# Side-chain replacements in a minibinder for a YecA family protein

Target, a YecA family protein from Croceibacterium xixiisoli: MRIESDDSADLDFVLSALMTGAISLGEMRLWCDHAIAVLDDPPEWLLELADFDGPAAEAYTVVGFAPHGYNGSKAALAGIAVERGRVIDETFQSREAALEALRRHPDVAARFWTAFPFA

Starting binder, a 90-residue helical miniprotein: GKTIAEKLIEILDEIIEELEKKEKEEDNEIYLKMYKKNKKEAEKLKKELEKEKDEEEKEKARKIIHKIAQIAFFIGAKNLEELYRLLKLL

Predicted structure:
């Protein structure tokens, strides 16, 4: 599981999914619970993230660094949010653009359901 | 040193420049519309900060940072780390 400050692609994907609305806070917390269960030495910020209750952008302040390594389409994650019937902020990403991005990047959907099979 | 509002204005200028670059490189009409919409929002946020640079409410600053972070996040701008650091100060 890639969640370290110098190797954080899995965390980057999870928080990107939260930022786009593709997952809820509850679903992020379930992911955190799974990560805690499988890691030998879960970092303290992960324990805090598992109980986080606030706006998506503020989850990054709990983590304490900017995750990196997910280079896939973030608009496609917003497309997943749309298909799941979730609300997205159309000021920044229209439903049309999100759905188009999802059509162009079906690998993002595959990665999403691998990361969040309970969603 | 610079105020939080001055730092956010500088970040917005960099984001607007990146959005203009994205517009020039993009052929897809759906994405072009989104880059233009995001640029309008970034310019609006910049005007809000310039109108009243010394915001008395930390909550308004937090909301502006959230909006800037959404724009930066979607276009992959490098400003996210500084935005999270500024958010942590509030």
């Amino acid at each position: 599981m890639r969640i370290e400050s110098d190797d954080s692609a899995d965390l980057d994907f999870v928080l990107s999914a939260l930022m786009t609305g593709a997952i809820s806070l509850g679903e992020m917390r379930l992911w955190c619970d799974h990560a805690i269960a499988v890691l030998d030495d879960p970092p303290e910020w992960l324990l805090e993230l598992a109980d986080f209750d606030g706006p998506a952008a503020e989850a990054y302040t709990v983590v304490g660094f900017a995750p990196h390594g997910y280079n896939g389409s973030k608009a496609a994650l917003a497309g997943i949010a749309v298909e799941r019937g979730r609300v997205i902020d159309e000021t920044f990403q229209s439903r049309e653009a999100a759905l188009e991005a999802l059509r162009r990047h079906p690998d993002v959907a595959a990665r999403f359901w691998t990361a969040f099979p309970f969603a | 040193g610079k105020t939080i509002a001055e730092k956010l204005i500088e970040i917005l200028d960099e984001i607007i420049e990146e959005l203009e670059k994205k517009e020039k490189e993009e052929d897809n009409e759906i994405y072009l519309k989104m880059y233009k919409k995001n640029k309008k929002e970034a310019e609006k946020l910049k005007k809000e900060l310039e109108k009243e640079k010394d915001e008395e409410e930390k909550e308004k600053a937090r909301k502006i940072i959230h909006k800037i972070a959404q724009i930066a996040f979607f276009i992959g701008a490098k400003n996210l780390e500084e935005l999270y650091r500024l958010l942590k100060l509030l």

The target site comprised helical residues, including Ser16, Met19, Thr20, Ala57, Glu58, Tyr60, Thr61 and Lys74, and loops spanning Gly64 to Ala66 and Thr91 to Ser94. All structures and binding outcomes here were computed from models of the complex, not measured. Replacements were made in the binder, and each variant was built on and compared with the best design so far. The starting binder had no reliably modeled placement on the target.

## R62H, F74Q and L87T

Together, R62H, F74Q and L87T were predicted to weaken binding. They removed a positive charge and an aromatic ring from the binder's third helix and shortened a nonpolar side chain in the fourth. Neither design docked convincingly, so contacts could not explain the difference.

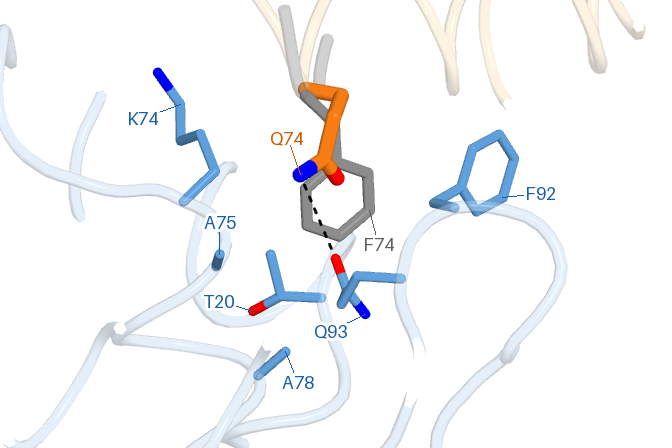
F74Q near target Thr20, Lys74 and Phe92, with the old side chain gray, the new one orange and target residues blue. The close-ups each come from a single predicted structure, whose polar contacts are dashed; the discussion ignores those that don't recur across predictions.

## F73Y

The replacement F73Y was predicted to be deleterious. It added a hydroxyl to a ring on the third helix. Such a group can be costly to bury, but the binder's placement remained too uncertain to establish a cause.

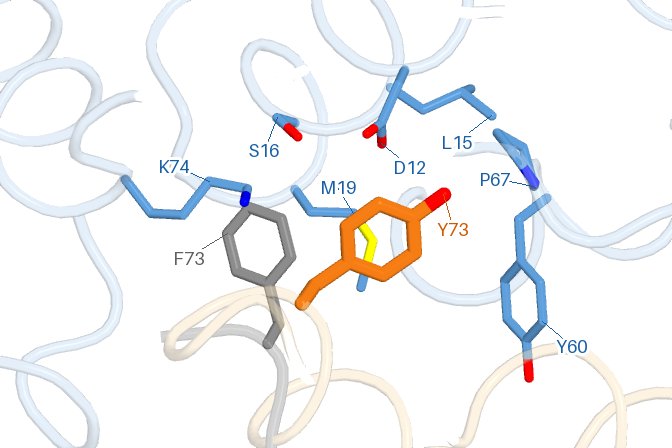
F73Y beside target Ser16, Met19 and Tyr60.

## K67A, F73Y and F74W

A variant with K67A, F73Y and F74W was predicted to bind more weakly. It trimmed a lysine and enlarged two rings on the third helix, and again yielded no dependable complex. Since F73Y had been unfavorable alone, the result said little about its companions.

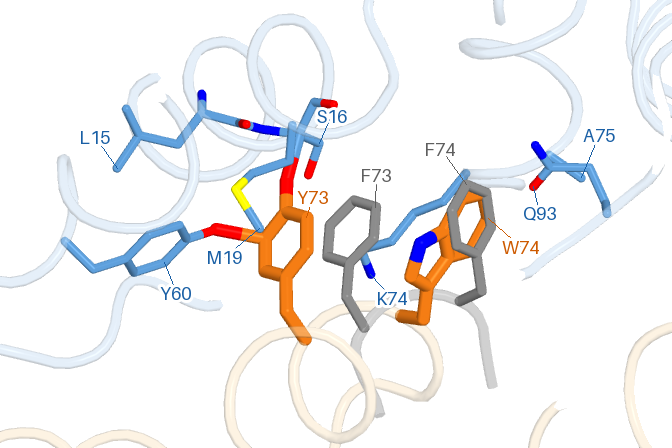
F73Y and F74W among target Met19, Tyr60, Lys74 and Gln93.

## K37N

K37N, in the second helix, was predicted to strengthen binding. A defined complex now emerged, although binder Asn37 only grazed target Thr91. So small a contact hardly explained the gain; exchanging a long, charged side chain for a short, neutral one may have helped indirectly. This variant became the best design so far.

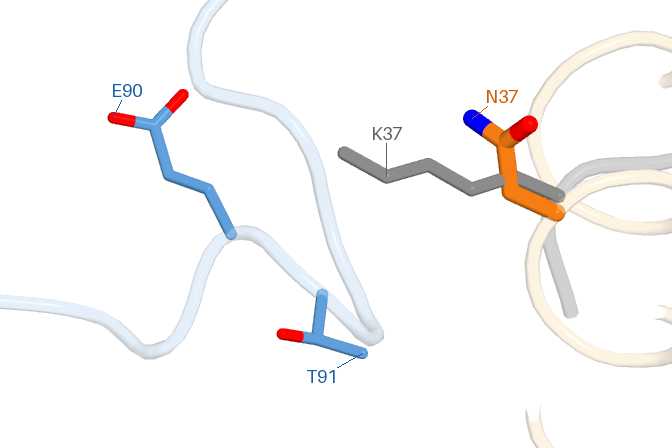
K37N next to target Glu90 and Thr91.

## F74W

On its own, F74W was predicted to be beneficial. Binder Phe74 had lain against target Thr20, Lys74, Phe92 and Gln93, and tryptophan kept these neighbors while reaching Ala75. The larger ring probably filled the space better, offsetting the loss of binder Asn38's hydrogen bond and Lys67's packing, both involving target Phe92. Trp74 was retained.

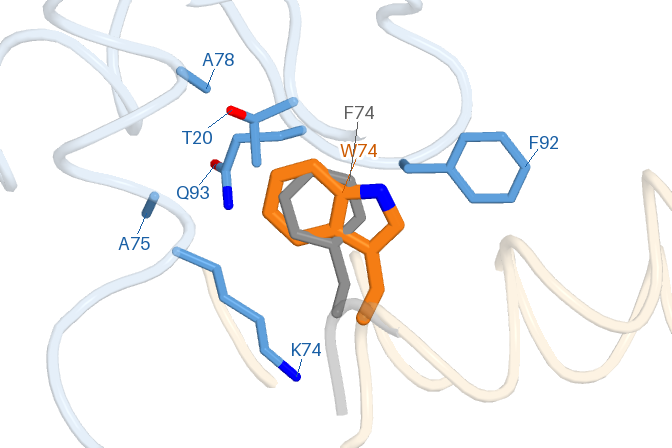
F74W among target Thr20, Lys74, Ala75, Phe92 and Gln93.

## R62F, Q70R and F73M

Combining R62F, Q70R and F73M was predicted to weaken binding greatly. Binder Arg62 had formed a salt bridge with target Glu58, and binder Gln70 had touched target Met19 and Phe92. Binder Phe73 had nestled against target Ser16, Met19, Thr20 and Lys74, with a backbone hydrogen bond to that lysine. The variant had no credible docking position, and the damage could not be assigned to any single change.

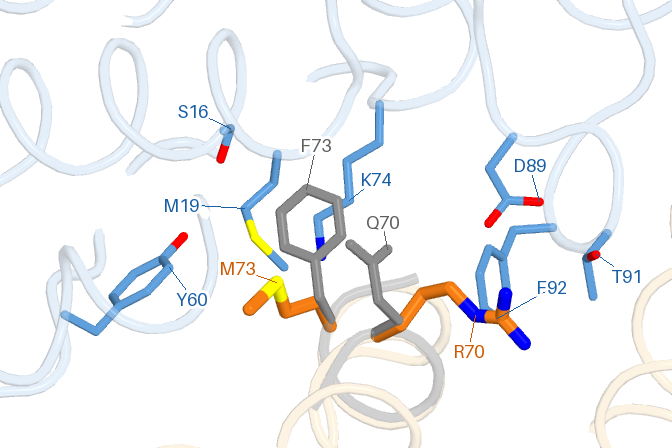
F73M and Q70R near target Met19, Tyr60 and Phe92, with the variant overlaid on the earlier design's pose.

## K88Y

With K88Y, the binder was predicted to bind much more weakly. Lys88, on its fourth helix, had rested against target Thr61, whereas the tyrosine variant could not be placed reliably. A rigid, neutral ring may have fitted poorly where a flexible, charged chain had been accommodated.

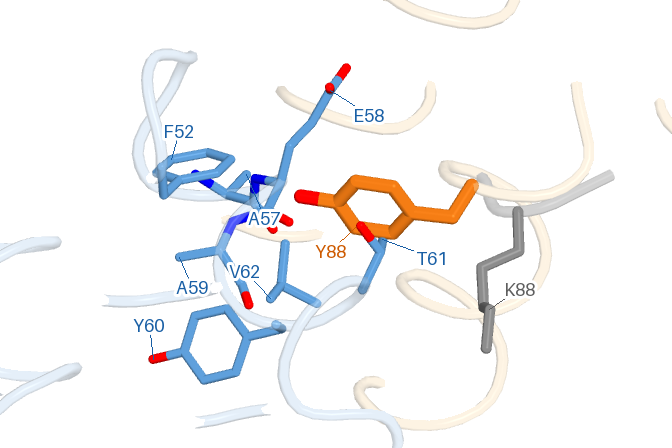
K88Y near target Glu58, Tyr60 and Thr61, with the variant superimposed on the earlier design's pose.

## M34E, N37A and E81R

The set M34E, N37A and E81R was predicted to be strongly deleterious. The original residues had made only glancing contacts: binder Met34 with target Phe92 and Gln93, Asn37 with target Thr91, and Glu81 with target Ala66. The defined complex disappeared. The new charge, the missing amide or the charge reversal could each have contributed.

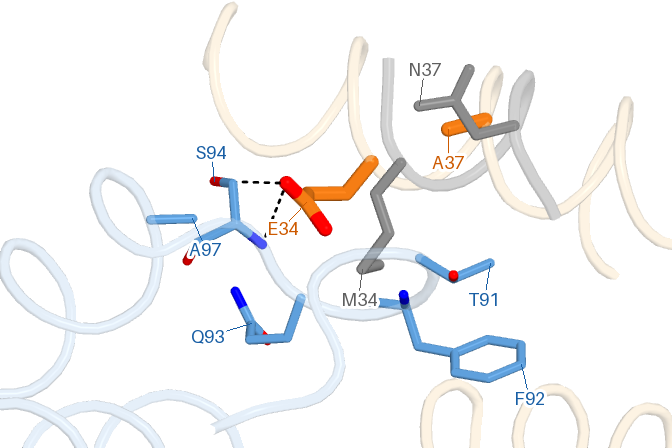
M34E and N37A beside target Thr91, Phe92 and Gln93.

## Y84L

Y84L was predicted to strengthen binding. On the fourth helix, binder Tyr84 had contacted target Tyr60, while leucine reached both Tyr60 and Thr61. Binder Leu80 also settled against target Tyr60 and Ala66, and binder Ile30 against target Glu100. The smaller nonpolar side chain apparently let the helix sit more snugly, and it was carried forward.

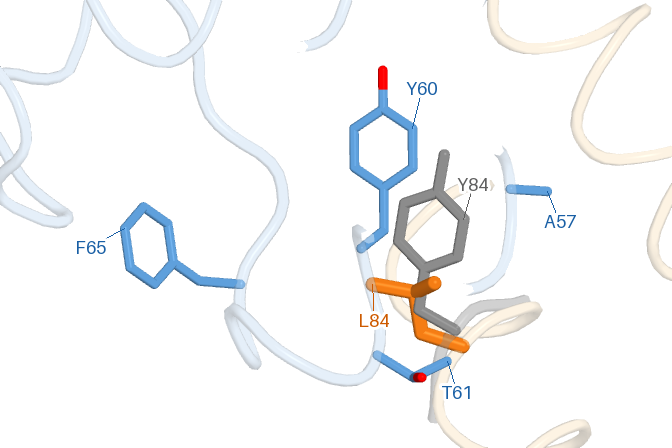
Y84L against target Tyr60 and Thr61.

## M34Y, N38S and F73V

The combination of M34Y, N38S and F73V was predicted to be roughly neutral. Binder Tyr34 and Ser38 packed against target Phe92, which their predecessors had only brushed. Binder Val73 kept the backbone hydrogen bond to target Lys74 but traded phenylalanine's broad packing for contact with target Tyr60. New hydrogen bonds joined binder Tyr31 to target His105 and binder Asn37 to the target Phe92 backbone. Gains and losses may have canceled, and the variant was not adopted.

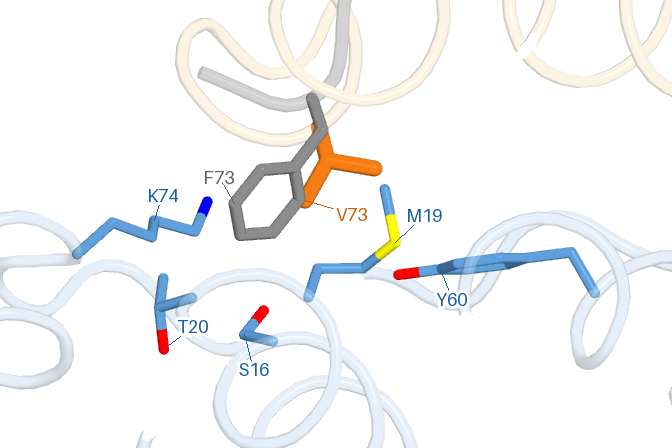
F73V among target Ser16, Met19, Thr20, Tyr60 and Lys74.

## M34Y and F73Q

Paired, M34Y and F73Q were predicted to weaken binding sharply. No trustworthy complex remained. Because Tyr34 had been tolerated in the preceding variant, suspicion fell on glutamine, whose polar amide was plausibly a poor substitute for a ring beside target Met19 and Thr20. Ser38 was also absent, however, so the comparison was imperfect.

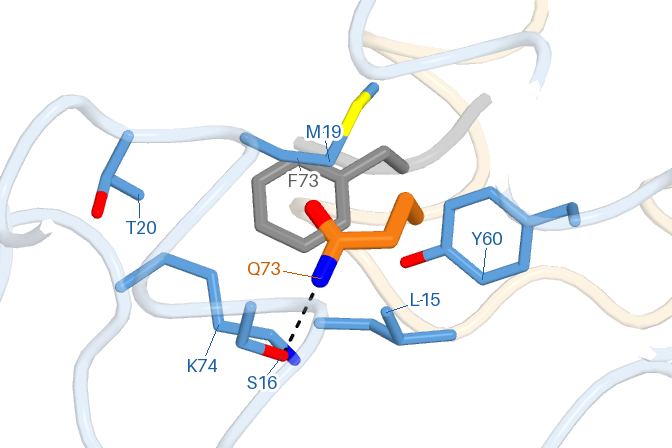
F73Q near target Ser16, Met19, Thr20 and Lys74.

## E41F

E41F was predicted to be highly deleterious. Binder Glu41, on the second helix, had touched target Thr91, and phenylalanine touched both Thr91 and Phe92. The contacts did not account for the loss: added aromatic packing was no guarantee of improvement.

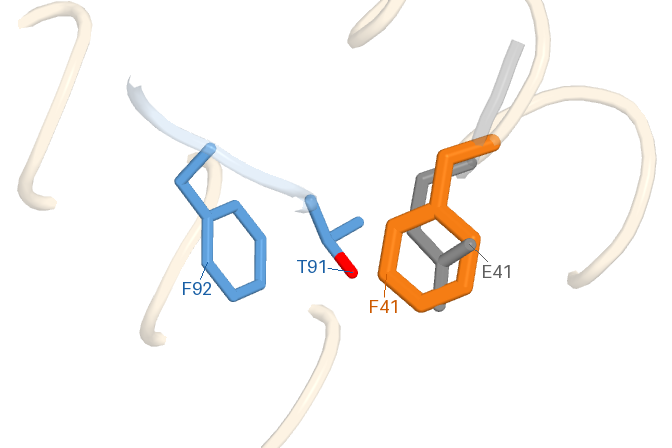
E41F alongside target Thr91 and Phe92.

## Q70I

The Q70I variant was predicted to bind more weakly. Like glutamine, isoleucine lay against target Met19 and Phe92. Elsewhere, binder Leu84 gained target Phe65, but binder Ile30, Glu41 and His66 lost touch with target Glu100, Thr91 and Pro55, respectively. In this background, the branched side chain may have shifted the binder unfavorably.

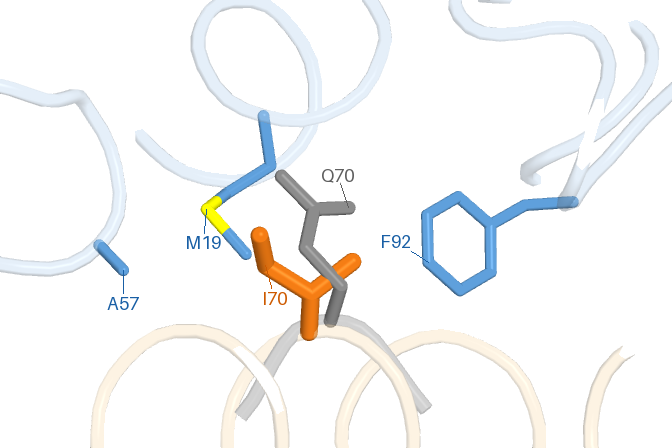
Q70I near target Met19, Ala57 and Phe92.

## L84N

L84N was predicted to weaken binding. Asparagine still met target Tyr60 and Thr61, but binder Leu80 lost contact with target Ala66. As asparagine approaches leucine in size, its polarity was the likelier problem on this largely nonpolar patch.

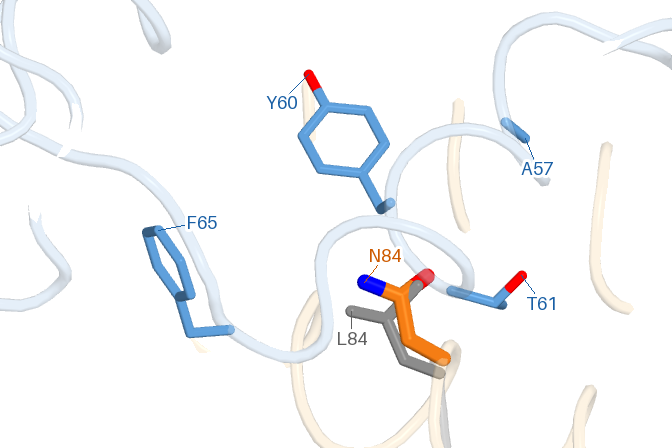
L84N against target Tyr60 and Thr61, near Phe65.

## L87Q

A deleterious effect was predicted for L87Q. Binder Leu87 had packed against target Thr61; glutamine hydrogen-bonded to it instead, and binder Leu84 gained target Phe65. A hydrogen bond competing with water was probably worth less than the nonpolar contact it displaced.

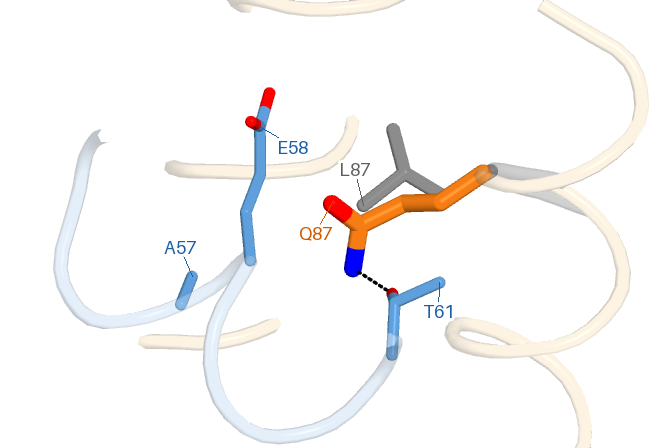
L87Q beside target Ala57, Glu58 and Thr61.

## I30A and L84E

The double replacement I30A and L84E was predicted to bind far more weakly. It shortened the side chain that had touched target Glu100 and introduced a charge where leucine had covered target Tyr60 and Thr61. The binder's position became uncertain. A penalty for burying glutamate would agree with L84N, although I30A may have shared responsibility.

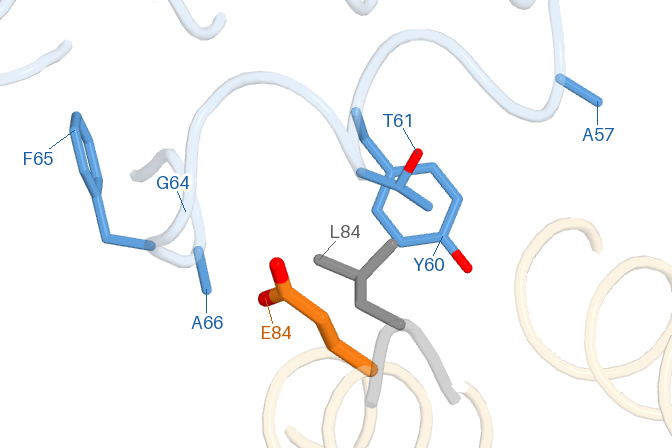
L84E near target Tyr60, Thr61 and Phe65.

## R62L

R62L was predicted to weaken binding substantially. Arginine's salt bridge to target Glu58 vanished, and leucine found no consistent partner. Both earlier variants lacking binder Arg62 had also fared poorly, suggesting that its charge or long, polar side chain suited this acidic neighborhood.

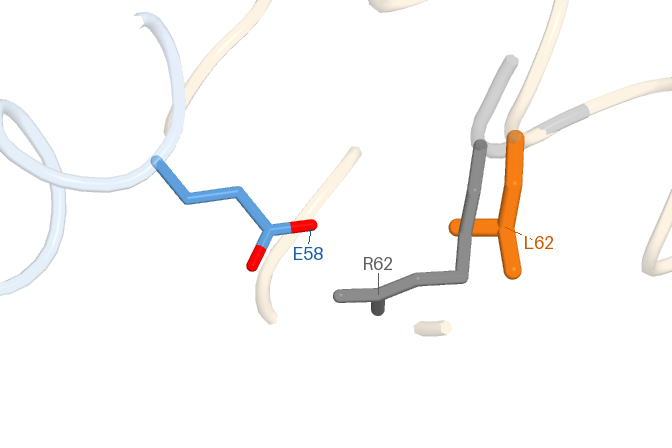
R62L and target Glu58.

## H66L and L87W

H66L with L87W was predicted to be beneficial. Binder His66 had contacted target Pro55, Ala57 and Glu58, hydrogen-bonding to the glutamate; leucine kept only the packing with Ala57 and Glu58. Binder Trp87 extended leucine's contact with target Thr61 to Glu58. Binder Met34 and Leu84 gained packing with target Phe92 and Phe65, respectively, and binder Lys88 hydrogen-bonded to the target Gly64 backbone.

Binder Ile30 and Glu41 lost their contacts, and Arg62 lost its salt bridge, so that bridge was not indispensable here. Better nonpolar packing may have compensated, though neither replacement could be credited alone. Both were kept.

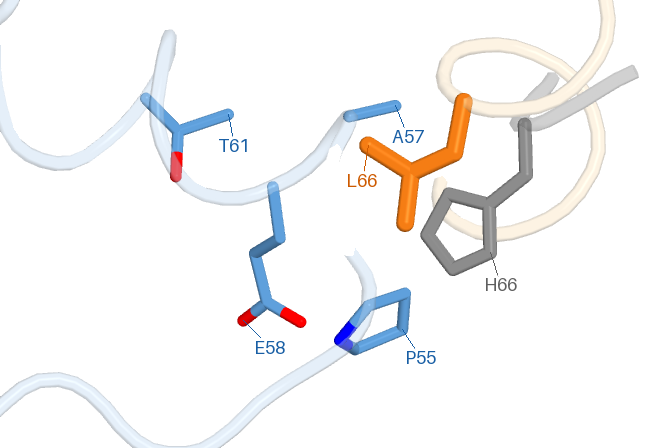
H66L near target Pro55, Ala57, Glu58 and Thr61.

## M34I, Q70I and E81D

The variant carrying M34I, Q70I and E81D was predicted to bind more tightly. Binder Ile34 preserved methionine's contacts with target Phe92 and Gln93. Binder Asp81, like glutamate, packed against target Ala66 and hydrogen-bonded to its backbone. Binder Ile70 met target Ala57 and Phe92, whereas glutamine had by then touched only Met19. Since Q70I had been unfavorable alone, its effect probably depended on the surrounding residues, or its companions outweighed it. All three were retained.

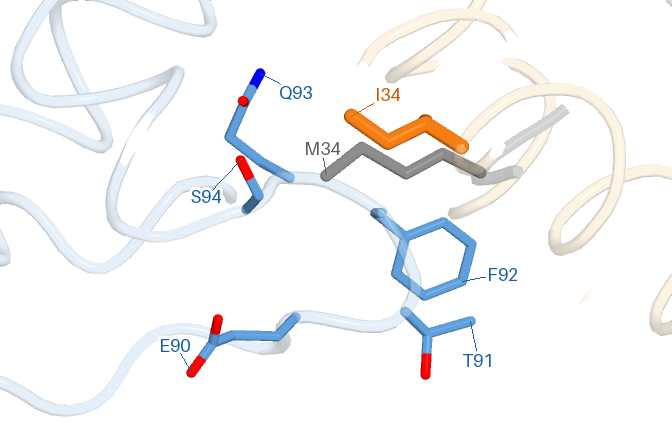
M34I beside target Phe92 and Gln93.

## What the predictions favored

The best design overall carried M34I, K37N, H66L, Q70I, F74W, E81D, Y84L and L87W. It was predicted to bind far more tightly than the starting binder, through a confidently modeled interface.

Final binder: GKTIAEKLIEILDEIIEELEKKEKEEDNEIYLKIYKNNKKEAEKLKKELEKEKDEEEKEKARKIILKIAIIAFWIGAKNLDELLRLWKLL

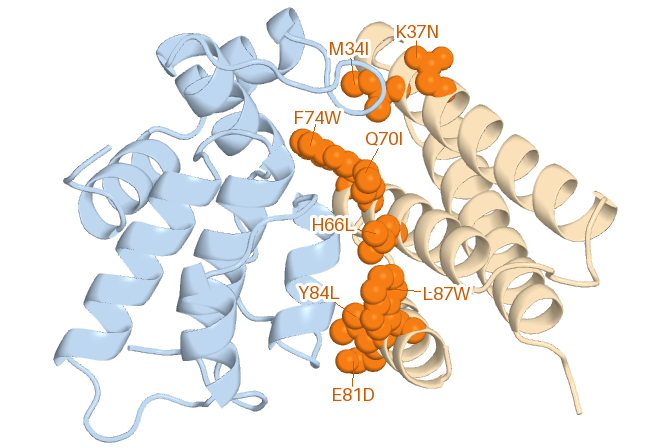
The final complex, with the target pale blue, the binder pale orange and side chains differing from the start as orange spheres.

The predictions favored an aromatic core on the binder's third helix: Phe73 against target Ser16, Met19, Thr20 and Lys74, and Trp74 reaching target Phe92 and Gln93. Around it, binder Ile34, Leu66 and Ile70 provided aliphatic packing against target Phe92, Ala57 and Glu58. On the fourth helix, nonpolar Leu80, Leu84 and Trp87 covered the target patch around Tyr60 and Thr61, while binder Asp81 and Lys88 hydrogen-bonded to the backbone of target Ala66 and Gly64.

The models also favored asparagine at binder position 37 and arginine at 62, although neither contacted the target appreciably in the final complex. They argued against polar side chains at binder positions 73, 84 and 87, and against the aromatic replacements tried at 41 and 88.